# A nanobody against a HicB family antitoxin

The target, a type II toxin-antitoxin system HicB family antitoxin from Enterobacterales, possibly a single domain of it: MRIKMKVQNIMVVAGLPAVISYEPEIGMFRGKFLGLSGYCDFISDSIQGLQDEGEISLHEYLEDCSASGIEPYAGQEKLLQIT

The starting binder, a nanobody numbered sequentially along its chain: EVQLVESGGGLVQAGDSLRLSCTASGRTVGIRQMAWFRQAPGKEREFVSVIYLRVGLTDYADSVRGRFSISADSAKNTVYLQMNSLKPEDTAVYYCAVPGPYGVVITYEEDEFAHWGQGTQVTVSS

Here is the predicted structure of the unmutated complex.
């Protein structure tokens, strides 16, 4: 469901949404996956690099959660608050 | 959990150089960034430098830019702070810090960092 608000810069990485931003102070793109129980952030100097780094970060995060017995995903309410 | 240990502090003269090390051990999976902070007597802890490990990007506080250099040895889970042209105002306890696992922060406030070392004292006499 999409609320009637400003569109965020969302990129889909490995089937999951991530909010992306360009950070001019450091000259990098930053991505942050949505809907996860913990952090899963990534950074690159290009959009293609951001896609690659996001895939790596997500894979490692999920593998770590599995090995640690931690639920990797937040509840559905957090996904509905994407803004 | 993750443990951070700083070393390399000491007493030096103004104009000298010193190299600090920070080694991460324990649960190091997901470390994306490592930073140096410092706290002088009677002052709040302040940001010094950061390295973004996967891309190799470095950043510095204005007060140390051009004099300090941060680098990493990923194989050893170690980050270095090379401090050149030291001044008495650089006297402080130097701490290394990391965000929570898989975190990448772009503002360098101390509450963005989840794990901290014990600190290493640097004293610069005039």

The site on the target combined an acidic helix, bearing E53, E60 and D64, with strands displaying M28, R30, D41 and I43, and loop residues including I26 and Y39. The binder's R27, R32 and R54 formed salt bridges with the helix. Its CDR2 loop lay against I26, M28 and I43, while CDR3 reached both the helix and the strands.

However plausible they seem, all structures and binding effects here were computed, not measured. Each candidate was built from and compared with the working design, the best one up to that point.

## The acidic helix and the loops facing it

The first candidate combined R54E in CDR2 with I106Q in CDR3, and predicted binding was far weaker. The binder's R54 had paired with target E53 and rested against I56, while I106 had lain on target E23 and R30. The candidate could not be placed reliably on the target. A carboxylate facing E53 would plausibly be repelled, but the effects of the two substitutions could not be separated.

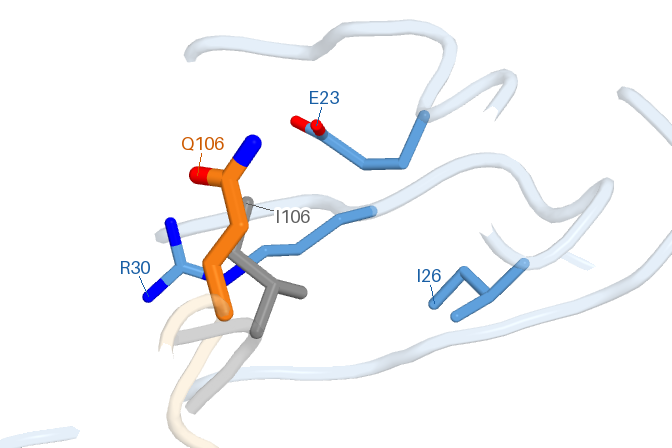
I106Q laid onto the earlier pose, with the old side chain in gray, the new one in orange and target E23, I26 and R30 in blue. Each close-up shows one of several predicted models, with close polar atoms joined by dashes; the text counts only contacts that most of the models share.

L53I, in CDR2, gave weaker predicted binding. Neither side chain touched the target consistently. The binder's R32 gained contact with target S57, and R54 lost its packing against E53. Branching nearer the backbone may have disturbed the loop, though the contacts offered no clear explanation.

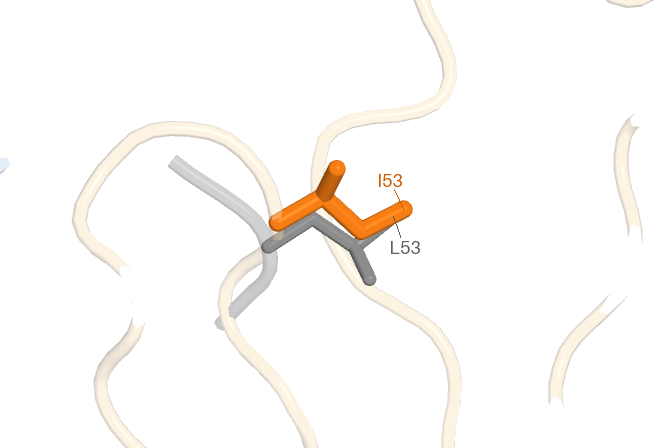
L53I, with no target residue close enough to be drawn.

With Y102F in CDR3, predicted binding became stronger, and this candidate became the working design. Phenylalanine kept the tyrosine's packing against target E60, Y61 and D64 and its backbone hydrogen bond with D41, but gave up hydrogen bonds to D64 and the E60 backbone. The hydroxyl may not have repaid the cost of shedding its water. Elsewhere, binder V29 reached target D64 and Y52 reached I26, while R54 and V104 lost packing against E53 and I43, respectively.

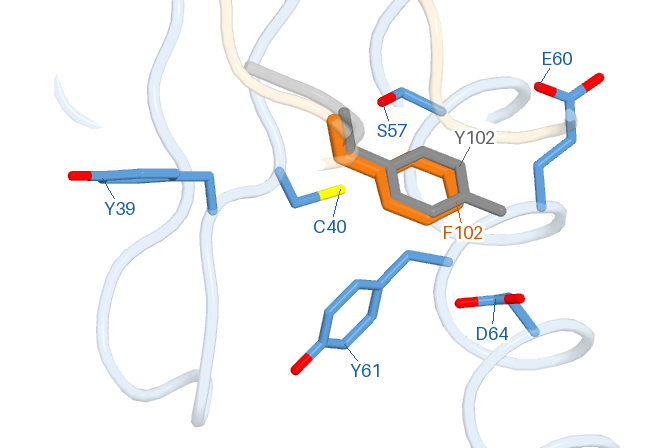
Y102F among target Y39, C40, S57, E60, Y61 and D64.

Pairing R27N in CDR1 with R54K weakened predicted binding. The salt bridge from binder position 27 to target D64 became a hydrogen bond, and the lysine at 54 paired with E60 instead of E53. Either the lost charge or the change of partner could have been responsible.

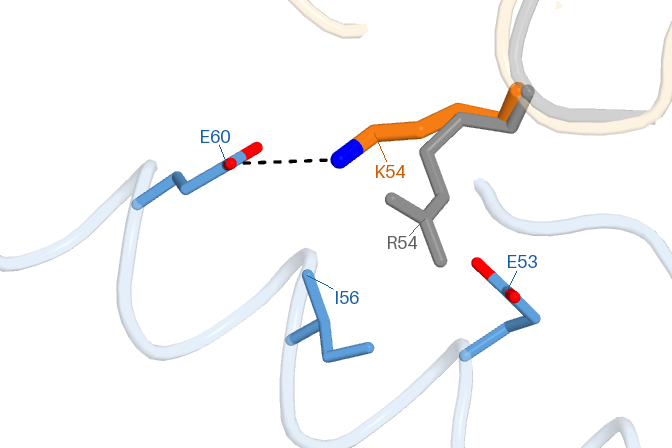
R54K beside target E53, I56 and E60.

R27I alone left predicted binding much weaker, and no dependable pose emerged. Isoleucine could offer target D64 neither the arginine's charge nor a side-chain hydrogen bond, which suggested that this salt bridge helped anchor CDR1.

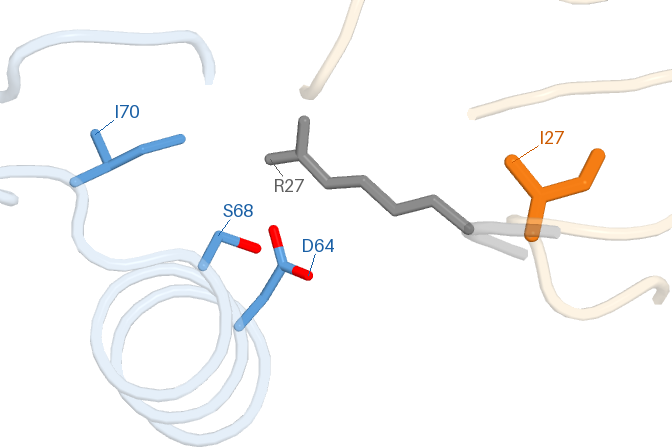
R27I laid onto the earlier pose, near target D64, S68 and I70.

For R54Y, too, predicted binding was far weaker. The salt bridge to target E53 vanished, and the tyrosine found no lasting partner. Together with the glutamate and lysine candidates, this pointed to a preference for arginine's long reach and broad, positively charged tip.

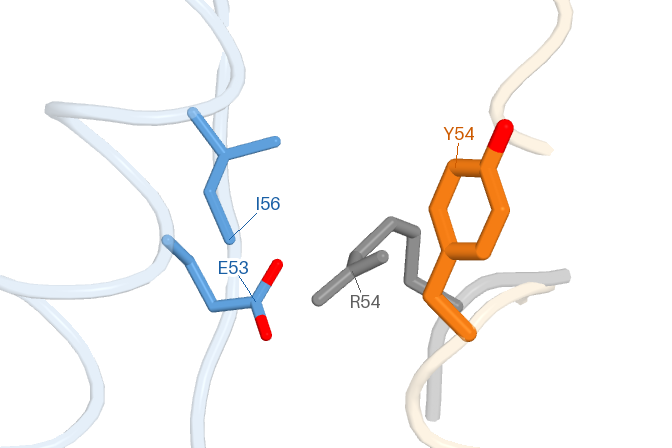
R54Y near target E53 and I56.

## CDR3 and the strand surface

The CDR3 substitutions F102L and V104I together produced weaker predicted binding. Leucine kept the backbone bond to target D41 and still met E60 and Y61, but touched S57 in place of D64, which binder V29 also ceased to contact. Isoleucine at 104 extended valine's packing from target D41 to F42 and I43. Those gains may have been outweighed by the loss of the flat ring against the helix.

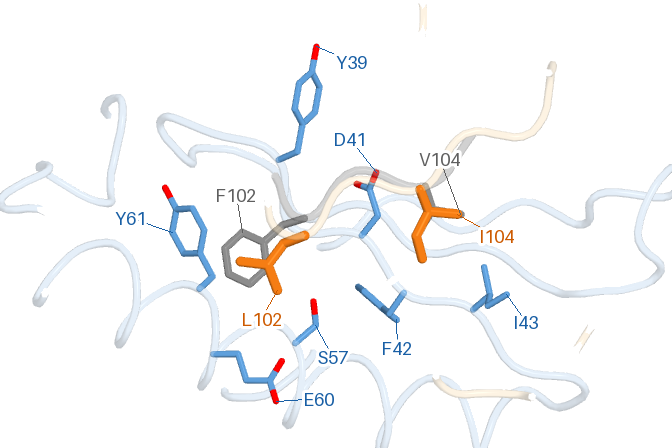
F102L and V104I with target Y39, D41, F42, I43, S57, E60 and Y61.

When V104I was combined with P101L, predicted binding was stronger, and both passed into the working design. I104 again spread across target D41, F42 and I43, keeping its backbone hydrogen bonds to R30 and D41. Leucine at 101, like proline, only grazed target Y39. Binder F102 now reached Y39, and I106 rested on R30. Fuller coverage of the strands or a loop freed from proline's constraint could have helped, since neither substitution was tested alone. The contrast with the preceding candidate cast further suspicion on F102L.

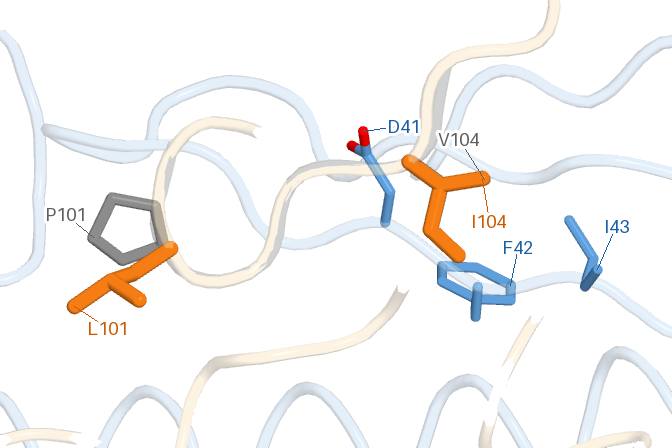
V104I and P101L, with target D41, F42 and I43.

V55Y in CDR2, together with I106E, made predicted binding much weaker. Tyrosine kept valine's contacts with target M28 and I43 and added hydrogen bonds to S44, E53 and the I43 backbone. Glutamate at 106 formed salt bridges with target K6 and R30 but no longer lay against E23, and binder L57 lost M28. The new polar contacts were evidently not enough. The ring may have crowded CDR2, or the carboxylate may have been unwelcome near target E23.

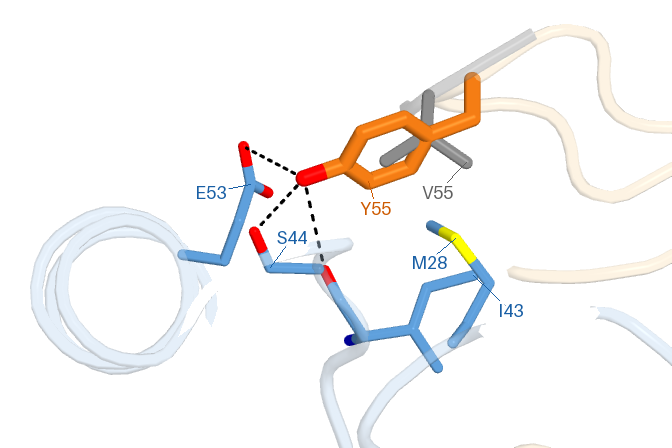
V55Y beside target M28, I43, S44 and E53.

Predicted binding grew stronger with G103K in CDR3, which joined the working design. Glycine had only brushed target Y39 and D41, whereas lysine lay against Y39. Binder V29 also gained contact with target E60. Lysine's methylene chain probably suited the aromatic ring, and its charge may have complemented the acidic site, although it formed no salt bridge.

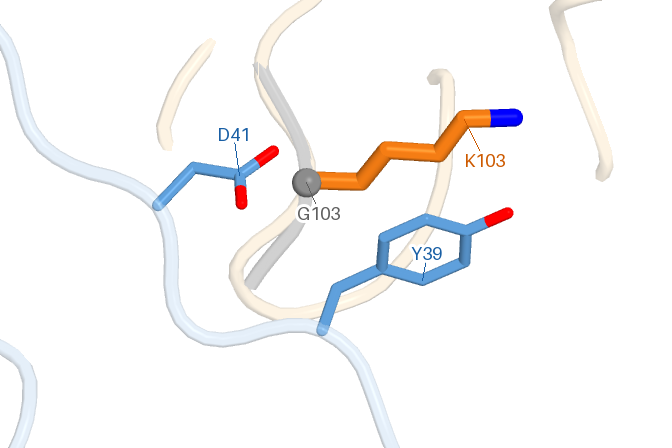
G103K beside target Y39 and D41.

## The hydrophobic patch and its surroundings

L57A, in CDR2, left predicted binding essentially unchanged, so the working design stood. Leucine had covered target I26 and M28, while alanine reached only M28. The contact with I26 apparently contributed little.

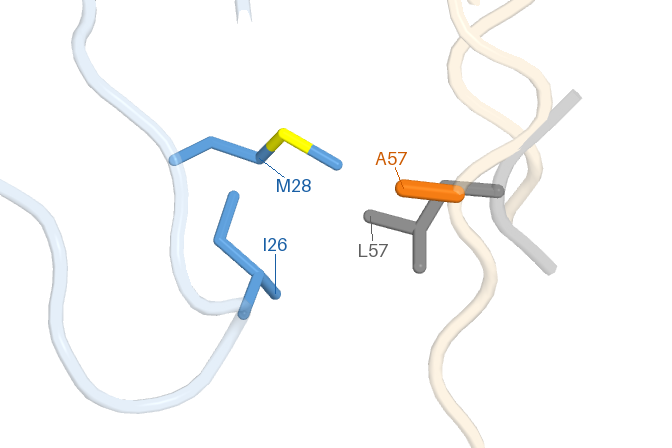
L57A near target I26 and M28.

The combination of V29L in CDR1 and I106L also made little difference to predicted binding and was not kept. The larger residue at 29 extended its contact from target E60 to E63 and D64, and leucine at 106 met E23 and R30 as isoleucine had. Extra hydrocarbon against an acidic surface seemed to bring little benefit.

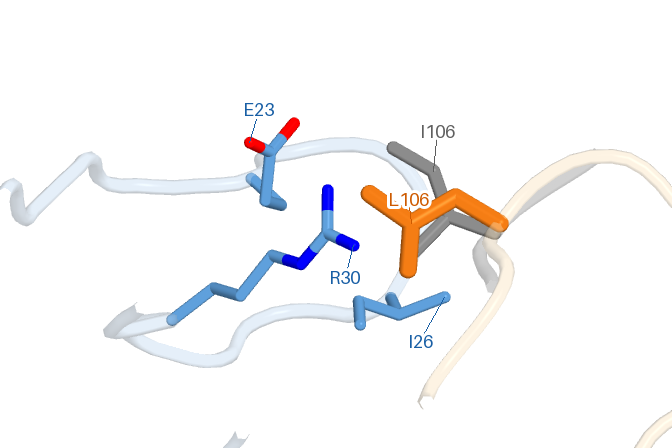
I106L beside target E23, I26 and R30.

Weaker predicted binding followed from V55F with I104Q. Phenylalanine added target S44 and E53 to valine's contacts with M28 and I43. Glutamine hydrogen-bonded with target R30 and D41 but lost isoleucine's packing on D41, F42 and I43, and binder I106 lost R30. Giving up hydrophobic cover on the strand was a likely cost, although a ring at 55 had now appeared in two candidates predicted to be weaker.

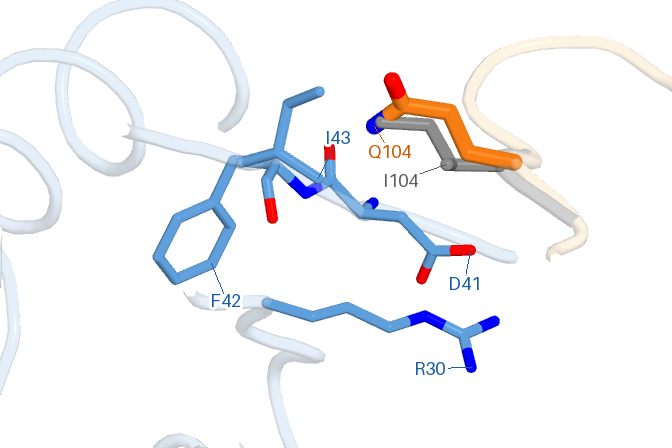
I104Q with target R30, D41, F42 and I43.

With L57V, predicted binding stayed about the same, and leucine was retained. The shorter valine still touched target I26 and M28, and binder I104 picked up a contact with target R30 to no evident effect.

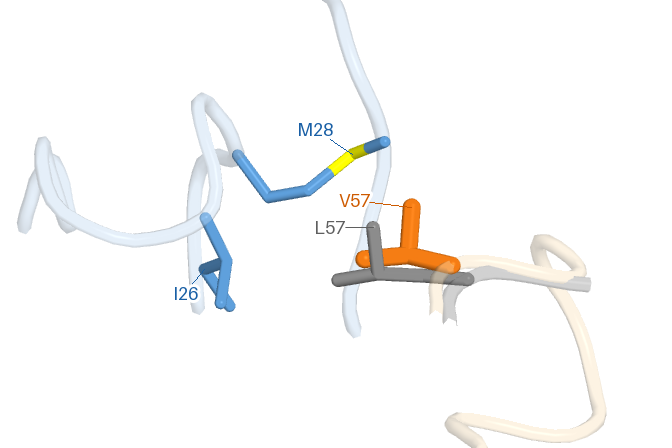
L57V beside target I26 and M28.

Nor did L57F appreciably alter predicted binding, and it was not adopted. The ring met the same target residues as leucine, I26 and M28. Tolerance of everything from alanine to phenylalanine suggested an open edge of the interface.

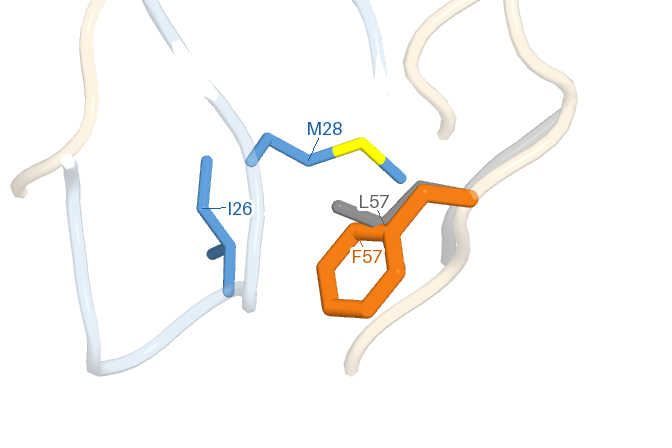
L57F beside target I26 and M28.

A candidate carrying Y52V in CDR2 and F102L had far weaker predicted binding. Binder Y52 had spanned target I26 and I43, but valine scarcely reached I43. Leucine at 102 kept E60, Y61 and the backbone bond to D41 while losing Y39 and D64. Removing both rings probably left the surface poorly covered, though each one's share was unknown.

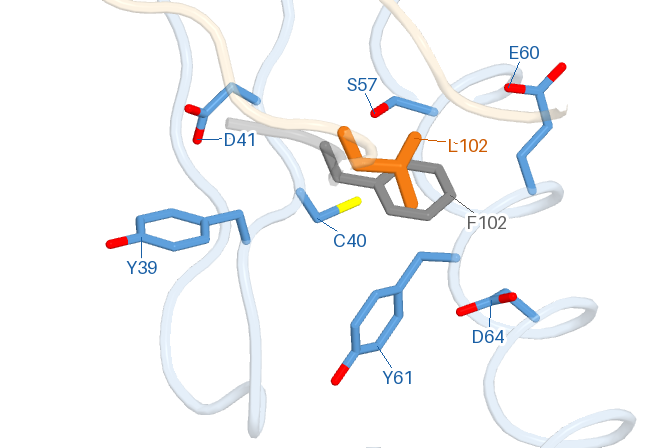
F102L among target Y39, C40, D41, S57, E60, Y61 and D64.

V55A with Y108N in CDR3 held predicted binding roughly level, and neither was carried forward. Alanine kept target I43 but lost M28. Tyrosine at 108 had only skimmed target I26, and asparagine made no consistent contact. Binder I106 gained target E25 and I26, perhaps offsetting these small losses.

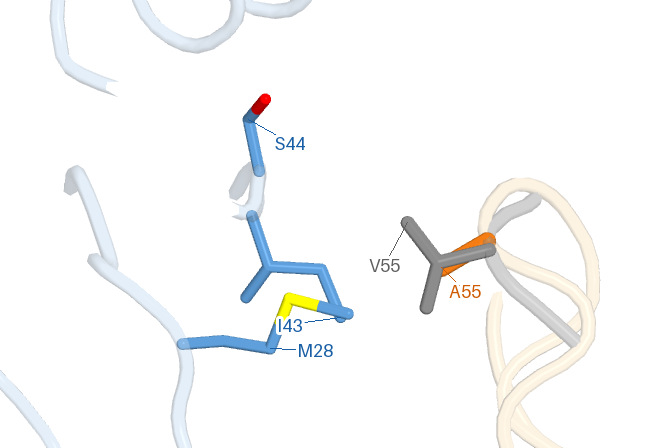
V55A near target M28, I43 and S44.

## What the target favored

The best design carried P101L, Y102F, G103K and V104I, all in CDR3. Its predicted binding was far stronger than that of the starting nanobody, and its interface was modelled with confidence.

Its sequence: EVQLVESGGGLVQAGDSLRLSCTASGRTVGIRQMAWFRQAPGKEREFVSVIYLRVGLTDYADSVRGRFSISADSAKNTVYLQMNSLKPEDTAVYYCAVPGLFKIVITYEEDEFAHWGQGTQVTVSS

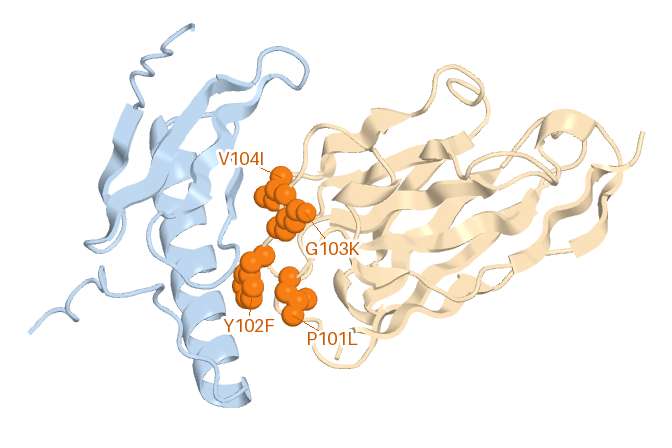
The final complex, with the target in pale blue, the binder in pale orange and the side chains that differ from the start as orange spheres.

Along the target's helix, the predictions favored binder arginines at 27 and 54, paired with D64 and E53. Binder R32 bridged to E60 but was never varied. In CDR3 they favored phenylalanine at 102 against the helix and lysine at 103 against target Y39. Isoleucine at 104, supported only in combination with L101, covered target D41, F42 and I43. The backbones of 102 and 104 both held target D41 by hydrogen bonds.

Around target I26, M28 and I43, the predictions favored keeping binder L53 and, less certainly, Y52 and a small nonpolar residue at 55. Position 57 accepted hydrophobic side chains of widely varying size.

Above all, the predictions argued against replacing R27 or R54. On the less direct evidence of paired substitutions, they also disfavored leucine at 102, rings at 55, and glutamine or glutamate in place of the aliphatic residues at 104 and 106. Additional hydrogen bonds and salt bridges did not in themselves make predicted binding stronger.